# Design review: a minibinder for a mycobacterial DUF2505 protein

The target is a DUF2505 domain-containing protein from Mycobacterium.

Target sequence: MPRSFDASVDFPVTVDQVHSALCDEDYWQARIAAFQAGTATLDSLTVDSDDTVTVAVSLGVSRDRLPALVTKLAGGDLEWTQTQRWSPVGRDRVRGEINMAVARVSASAAGQGLLVPDGNGSRLDLTGTVKVKVPVVGGAIERFLGSQLGNDLRAFERFTTEWIAENH

Starting binder: SEELLKELLKEAIKLQKEFPNVPSPFFMPSSDDDKKKKKKKKKKEKKLALQAMNFVLLVRAQN

Folding the sequences together gives this model.
């Protein structure tokens, strides 16, 4: 059964500034370098003629870095991929599509969002979706996963705002 | 097992309360941006544990 969660974050920078950063390979290399938990690789970055950017990243964390409880349940190293697509729509908005997949098992998550003007800055509204097979622990796992979406957006905003300030 | 999952969730909730701004693997990569790092090594280990717990919980909700 699909479960969806909503979150929003405000940027002090414009839609065009955020989109420009997302199209920049140096931005993604800096973002990957900030991932200190393990390894991350920029597999591809493509900007189409309509300024749609598509990004693919591979990520991993060695089990040697993890608590025993985590490794017991994971059964090995953590490995996943992520794709993001950011497409200009209309005159002043950018649609986002985020997909995460774990290649070794049937697990994925998806997100859809819209980056819109908001005063002198912008706002990203995002809906995340996961498929839940078995309601374990009375749905508490799903609620925990949903609560993390806001943290994701805040980290994205903080990194991106700082990067733009330092590089533009 | 369900008992191990309950134990993992309990620890993840505890760590989330202690470190409420640690992002999940879903919208990676990015770092937790706390510039004032006084007890960094132990704190970094706990943040890594929380990130990994997020990953495992995401996978196990679907399998």
């Amino acid at each position: 059964m699909p479960r969806s969660f909503d979150a929003s974050v405000d940027f002090p920078v414009t839609v065009d500034q955020v989109h420009s950063a997302l199209c920049d390979e140096d931005y993604w290399q800096a973002r990957i370098a900030a991932f200190q938990a393990g390894t991350a690789t920029l597999d591809s970055l493509t900007v189409d003629s309509d300024d749609t950017v598509t990004v693919a990243v591979s990520l991993g964390v060695s089990r040697d870095r993890l608590p025993a409880l985590v490794t017991k349940l994971a059964g090995g190293d953590l490995e996943w991929t992520q794709t993001q697509r950011w497409s200009p729509v209309g005159r002043d908005r950018v649609r986002g599509e985020i997909n995460m997949a774990v290649a070794r098992v049937s697990a994925s998550a998806a997100g859809q969002g819209l980056l819109v003007p908001d005063g002198n800055g912008s706002r990203l509204d995002l809906t995340g979706t996961v498929k839940v097979k078995v309601p374990v622990v009375g749905g508490a796992i799903e609620r925990f996963l949903g609560s993390q979406l806001g943290n994701d957006l805040r980290a994205f905003e903080r990194f991106t705002t700082e990067w733009i300030a330092e590089n533009h | 097992s369900e008992e191990l999952l309950k134990e993992l969730l309990k620890e993840a909730i505890k760590l989330q309360k202690e470190f409420p701004n640690v992002p999940s693997p879903f919208f990676m990569p990015s770092s937790d941006d706390d510039k004032k790092k006084k007890k960094k090594k132990k704190k970094k280990e706990k943040k890594l544990a929380l990130q990994a717990m997020n990953f495992v919980l995401l996978v196990r909700a679907q399998n």

Nothing here is measured in a lab: every structure and every effect on binding is a computed prediction.

## 1. R60L

Binder R60, in helix 2, only grazes target L73. Versus the template (the best design so far, here the starting binder), R60L is predicted to bind worse. Leucine rests against target L73, but binder L5, I13 and L57 lose hydrophobic contacts, which may outweigh that gain. The template stays unchanged unless a mutant improves on it.

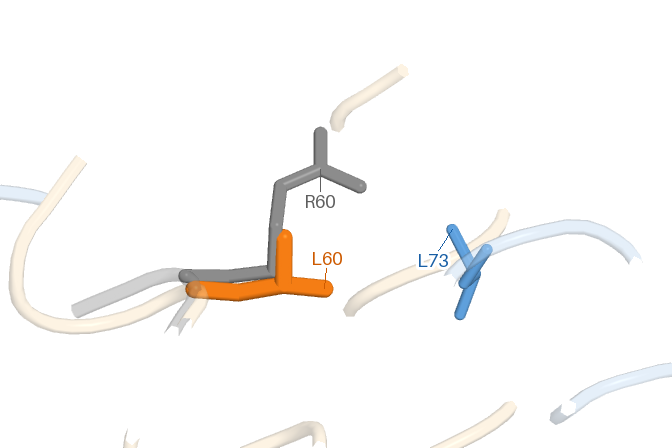
R60L beside target L73, with the old side chain gray, the new one orange and the target blue. In every panel, a dashed line is a polar contact in that particular model; a bond that most other predictions lack is treated as absent in the text.

## 2. L5R

Binder L5, in helix 1, lies against target L73. The L5R mutant is expected to bind far less avidly than the template. It cannot be placed reliably on the target, perhaps because a charged side chain suits this nonpolar surface poorly.

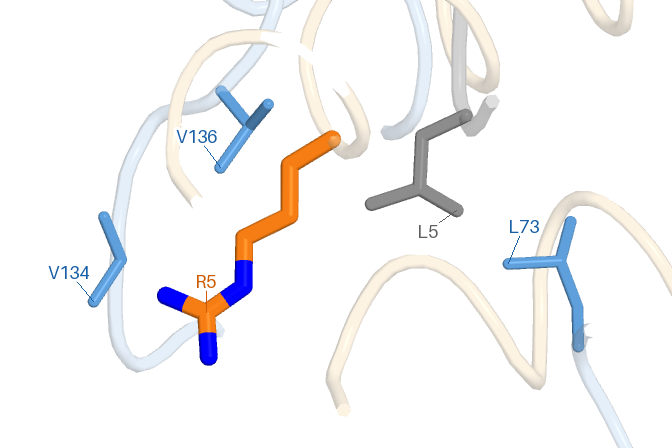
L5R laid onto the template's pose, near target L73, V134 and V136.

## 3. F27L and F55H

The binder is altered by F27L in the loop and F55H in helix 2. F27 contacts target W86, I98, D152, L153 and F156, while F55 meets target L78, W80, M100 and V102. The predicted grip stays about as it was. Binder L27 keeps most of those partners and adds a backbone hydrogen bond to target D152, while H55 meets target F35, V61 and W80. Gains and losses may cancel, and neither mutation is kept.

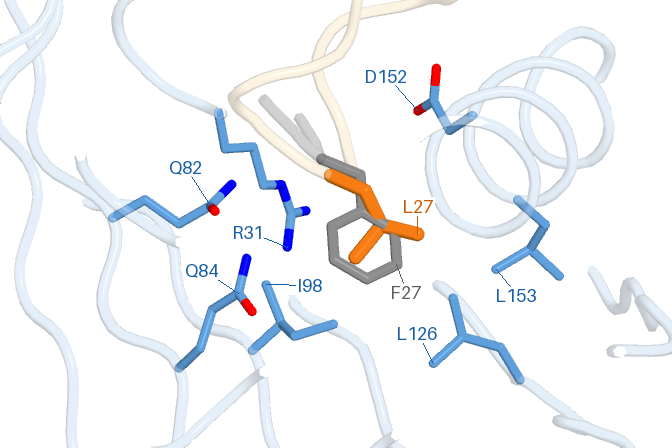
F27L among target residues including I98, D152 and L153.

## 4. L9I, I13Q, L57I and R60K

Binder L9 and I13 (helix 1) and L57 (helix 2) cover the target patch of A140, I141 and F144, while R60 skims target L73. Versus the template, this mutant is predicted to bind worse. I57 keeps its partners and K60 hydrogen-bonds to the target's L73 backbone, but I9 shifts to target V137 and Q13 makes little contact. Thinner cover of target F144 may be the cost, though no mutation is isolated.

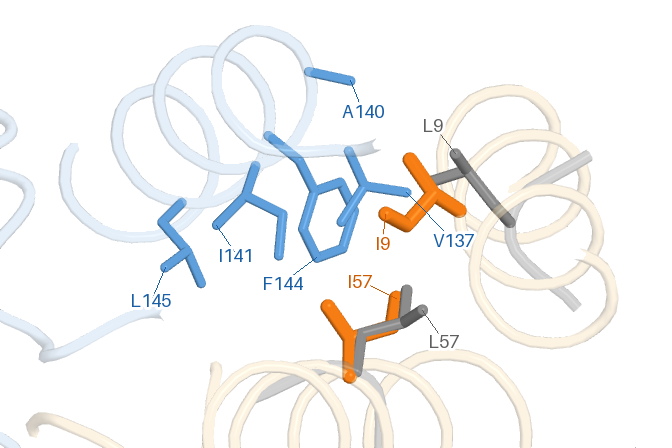
L9I and L57I with target V137, A140, I141, F144 and L145.

## 5. Q62S and N63Q

Binder Q62, ending helix 2, touches target A107 and hydrogen-bonds to the backbone of target S108, whereas the terminal N63 hardly engages. The mutant is predicted to bind less avidly than the template. Both new residues only brush the target, and serine is probably too short to replace glutamine's hydrogen bond.

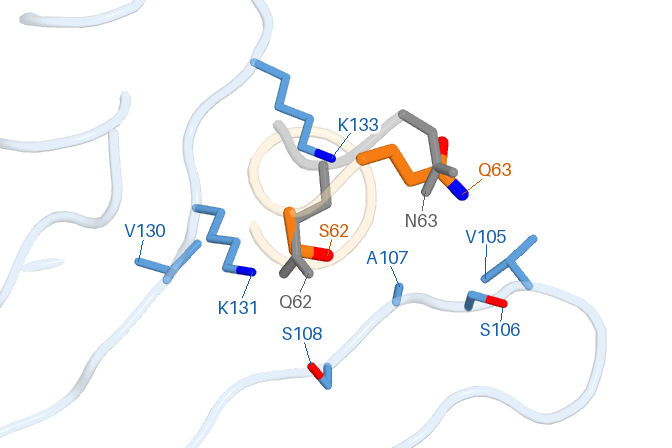
Q62S and N63Q near target residues including A107, S108 and K133.

## 6. L4A and P20V

The binder takes L4A in helix 1 and P20V in the loop. L4 rests on target L69 and L73, and P20 makes a backbone hydrogen bond to target N151. The modelled grip loosens greatly, and no dependable pose emerges. Lost leucine packing or lost proline rigidity could be responsible.

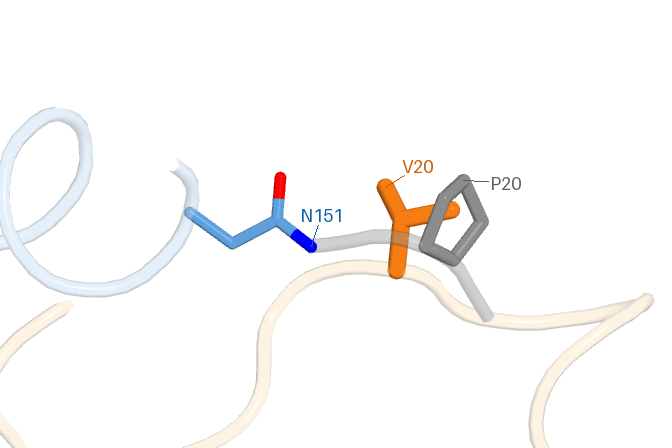
P20V beside target N151.

## 7. A49L and Q62L

In helix 2, binder A49 meets target P67, and Q62 engages target A107 and S108. Versus the template, the double mutant is expected to bind worse. L49 still meets target P67, while L62 lies against target V102 and S108 without the hydrogen bond. As with Q62S, losing the glutamine amide is a plausible cause.

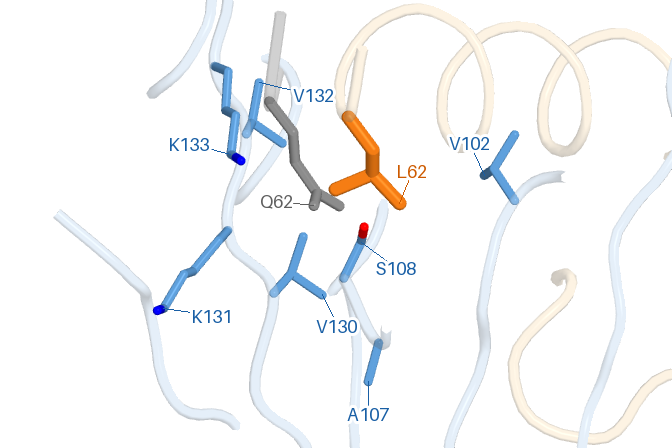
Q62L among target residues including V102, A107 and S108.

## 8. S24T and L57G

Binder S24, in the loop, hydrogen-bonds to target D152 through both backbone and side chain, and L57 sits on target I141 and F144. The mutant is expected to bind much less avidly than the template. Its placement is uncertain. Glycine removes a hydrophobic side chain and may destabilize helix 2, though threonine could also disturb the loop.

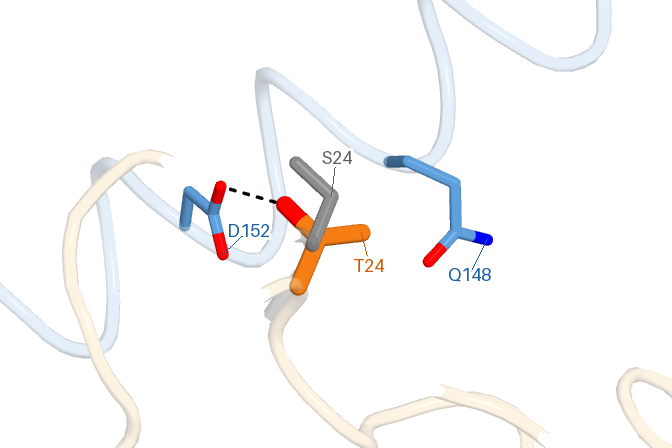
S24T with target Q148 and D152.

## 9. F55L

The binder is altered by F55L, replacing the ring that lies against target L78, W80, M100 and V102. Its predicted grip is thereby loosened. Leucine retains these partners except V102, suggesting that it fills the site less completely.

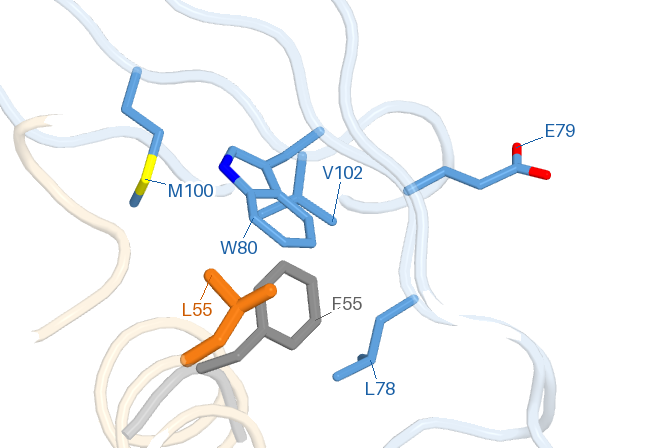
F55L with target L78, E79, W80, M100 and V102.

## 10. L57A

L57A shortens the helix 2 side chain that covers target I141 and F144. Versus the template, it is predicted to bind far worse. No trustworthy pose is found. With only one mutation involved, the result suggests that nonpolar bulk here anchors the binder, and that L57G could account for mutant 8.

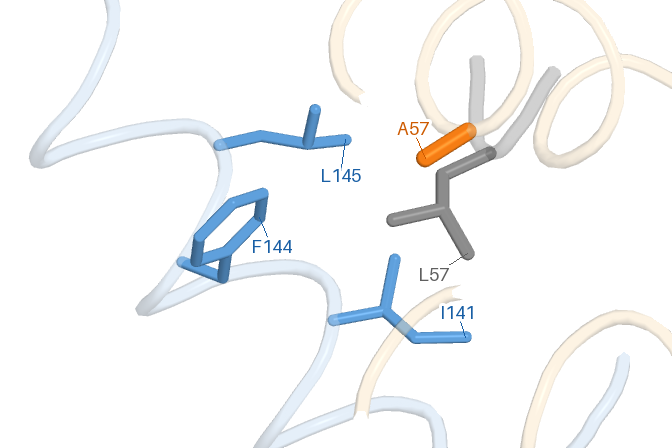
L57A facing target I141, F144 and L145.

## 11. P29H and A49G

Binder P29, in the loop, contacts target R31, I32 and F35, with a backbone hydrogen bond to R31. Binder A49 touches target P67. The mutant is expected to bind about as well as the template. Histidine moves to target A155 and F156, perhaps offsetting the lost contacts, while glycine nearly leaves target P67. Neither is carried forward.

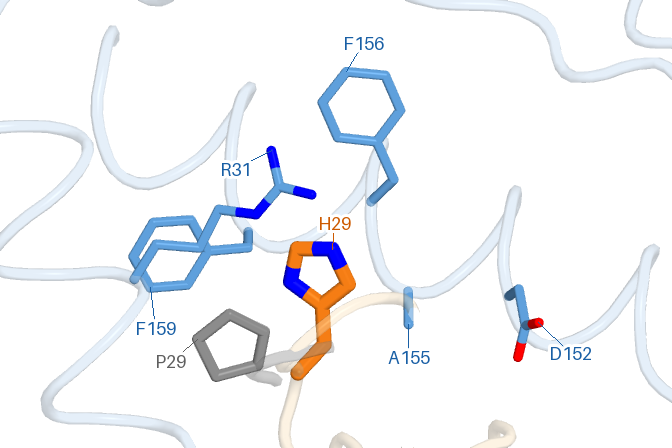
P29H, with the old binder laid onto the new pose, near target R31, A155 and F156.

## 12. A52V

The binder takes A52V, where helix 2 meets target L66 and V70. Its computed grip slackens. Valine contacts target V61 and L66, while binder A49 loses target P67 and binder F55 loses target M100. The branched side chain may nudge the helix out of place.

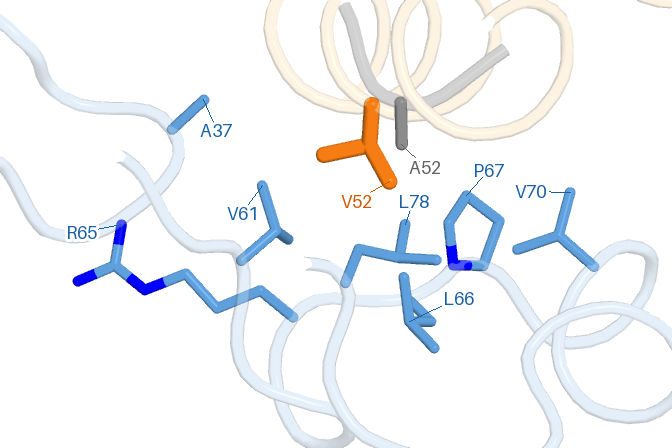
A52V among target residues including V61, L66 and V70.

## 13. P29F and K47R

Binder P29 lies on target R31, I32 and F35, while K47, in helix 2, has no lasting partner. Versus the template, this mutant is predicted to bind better, and it becomes the new template. F29 keeps proline's contacts, including the backbone hydrogen bond, and also reaches target W28, V57 and L59. R47 remains unengaged, so filling this hydrophobic pocket is a plausible explanation, although neither mutation is tested alone.

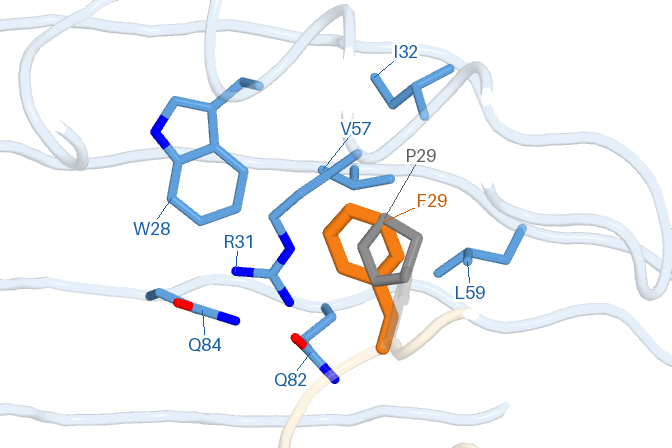
P29F among target residues including W28, R31, I32, V57 and L59.

## 14. R60F

In the new template, binder R60 hydrogen-bonds to the backbone of target L73. The R60F mutant is predicted to bind less avidly. Phenylalanine trades that bond for packing against target L73, A74 and V105. Together with R60L, this suggests that added nonpolar contact does not make up for arginine here.

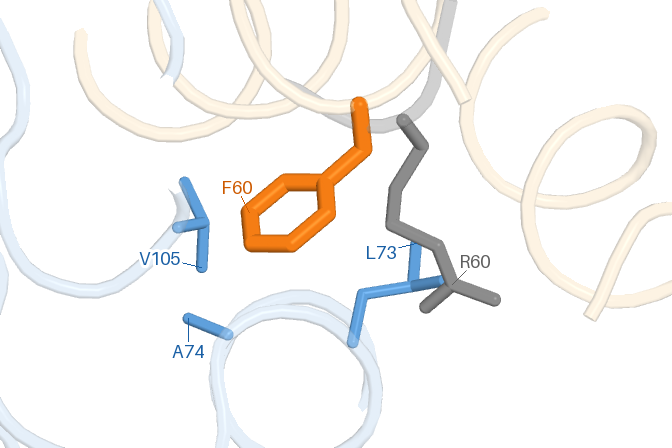
R60F with target L73, A74 and V105.

## 15. L5W, V22I, F27P and A49S

The binder is altered by L5W and A49S in the helices and by V22I and F27P in the loop. L5 now touches target I141, A49 meets target P67, and V22 makes a backbone hydrogen bond to target N151. F27 now lies on target A109, A110, G128 and L149. The predicted grip weakens sharply, leaving no credible pose. Proline removes both an aromatic ring and a backbone NH, and tryptophan may crowd its site, but the causes cannot be separated.

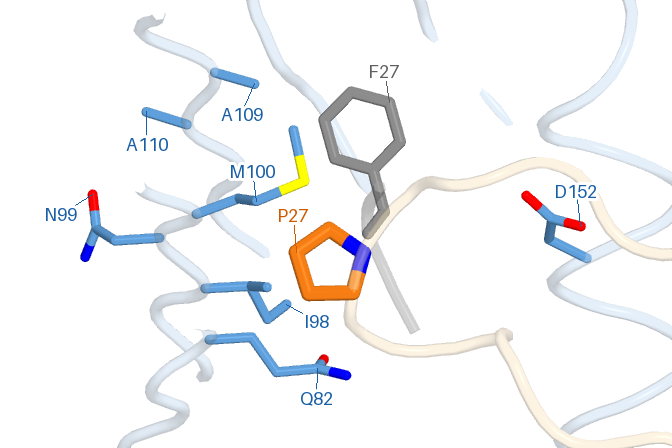
F27P near target residues including A109, A110 and D152.

## 16. N63Q

The binder's terminal N63 skims target V105, S106, A107 and V134. Versus the template, N63Q is predicted to bind about equally well, and it is not kept. Glutamine is similarly peripheral. This points toward Q62S as the cost in mutant 5, although the template differs.

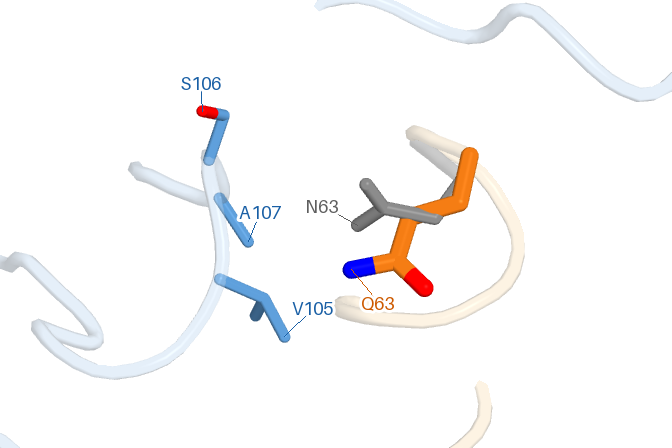
N63Q beside target V105, S106 and A107.

## 17. A52S, F55Y, L57Q and L58V

Along binder helix 2, A52 meets target L66, and F55 meets target L78, W80, M100 and V102. L57 covers target I141 and F144, and L58 contacts target M100, V130 and L145. The mutant is expected to bind far less avidly than the template. Its position is unresolved. A more polar helix face probably suits this hydrophobic surface poorly, consistent with the sensitivity of binder position 57.

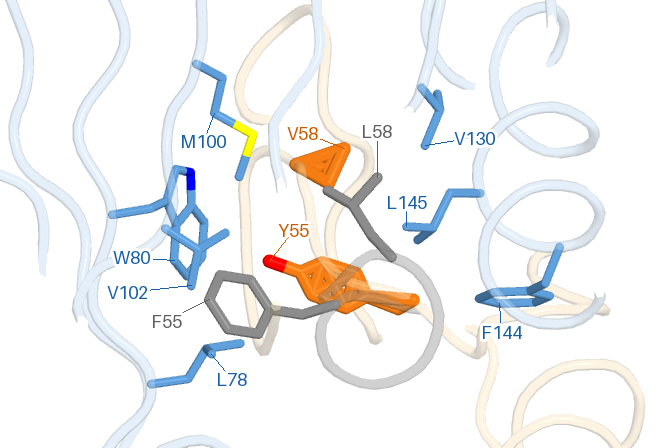
F55Y and L58V among target residues including W80, M100 and L145.

## 18. K6A, N21G, F26V and M28Y

The binder takes K6A in helix 1 and N21G, F26V and M28Y in the loop. K6 touches target V137, N21 grazes target N151 and R154, and F26 rests on target M100 and L145. M28 contacts target W86, I98, D152, L153 and F156. The modelled grip tightens, and all four mutations enter the template.

Y28 lies against target R31, D152, A155 and F156, while A6, G21 and V26 make only faint contact. Binder E2 also gains target V134, P135 and V136. Tyrosine may suit its partly charged, partly nonpolar surroundings, but the credit belongs to the set.

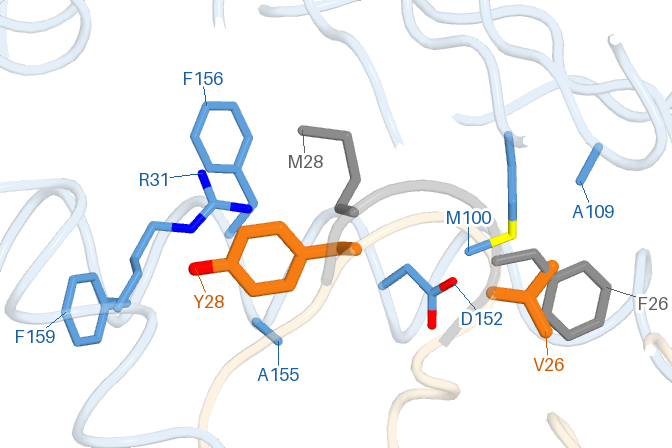
M28Y and F26V with target residues including R31, M100, D152 and F156.

## 19. S30G

Binder S30, in the loop, only brushes target R31, A34, F35 and F159. Versus the template, S30G is predicted to bind better, and it is kept. Glycine also makes little contact, though binder K44 gains a hydrogen bond to target Q36 and binder L48 reaches target A37. Local contacts do not explain the gain; extra backbone freedom may help the loop settle.

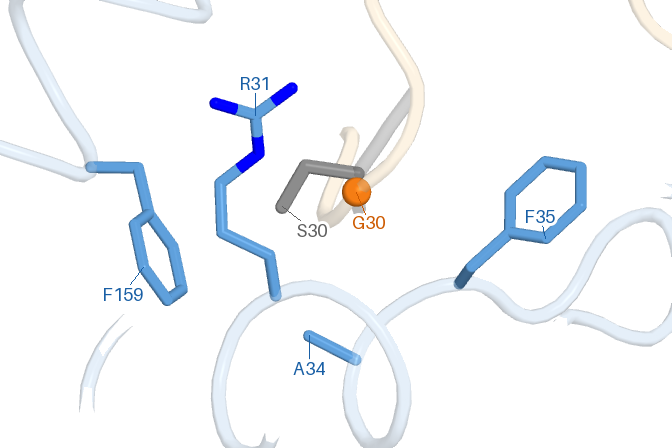
S30G near target R31, A34, F35 and F159.

## What the predictions favor

The best design is mutant 19, which carries K6A, N21G, F26V, M28Y, P29F, S30G and K47R. It is predicted to bind far better than the starting binder, and its interface is modelled with confidence.

Final binder: SEELLAELLKEAIKLQKEFPGVPSPVFYFGSDDDKKKKKKKKKKEKRLALQAMNFVLLVRAQN

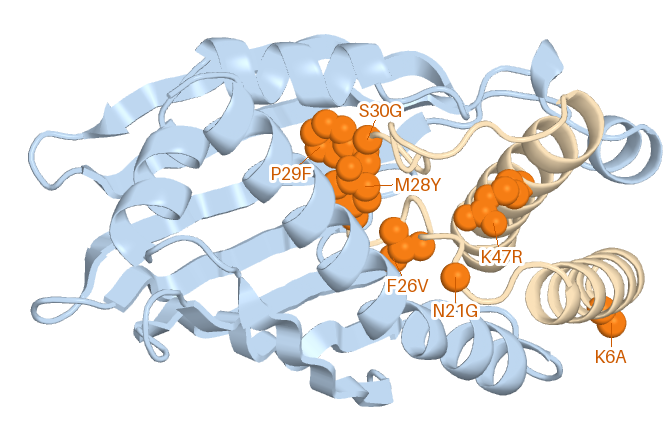
The final complex, with the target pale blue, the binder pale orange and side chains that differ from the start as orange spheres.

The predictions favor hydrophobic helix faces. Binder L57 has the clearest support, covering target I141 and F144 alongside binder L9. Leucine also beats arginine at binder position 5, phenylalanine beats leucine at 55, and alanine beats valine at 52. At the end of helix 2, long polar side chains appear preferred, with R60 and Q62 hydrogen-bonding to the target backbone.

In the loop, the favored combination is aromatic F27, Y28 and F29 followed by glycine. F29 fills the pocket around target W28 and I32, while binder S24 and F27 hydrogen-bond to target D152. Of the retained mutations, only S30G is shown to help by itself.

The changes to avoid are shrinking binder L57, putting arginine at position 5, making the contact face of helix 2 more polar, and trading the hydrogen bonds at 60 and 62 for nonpolar packing.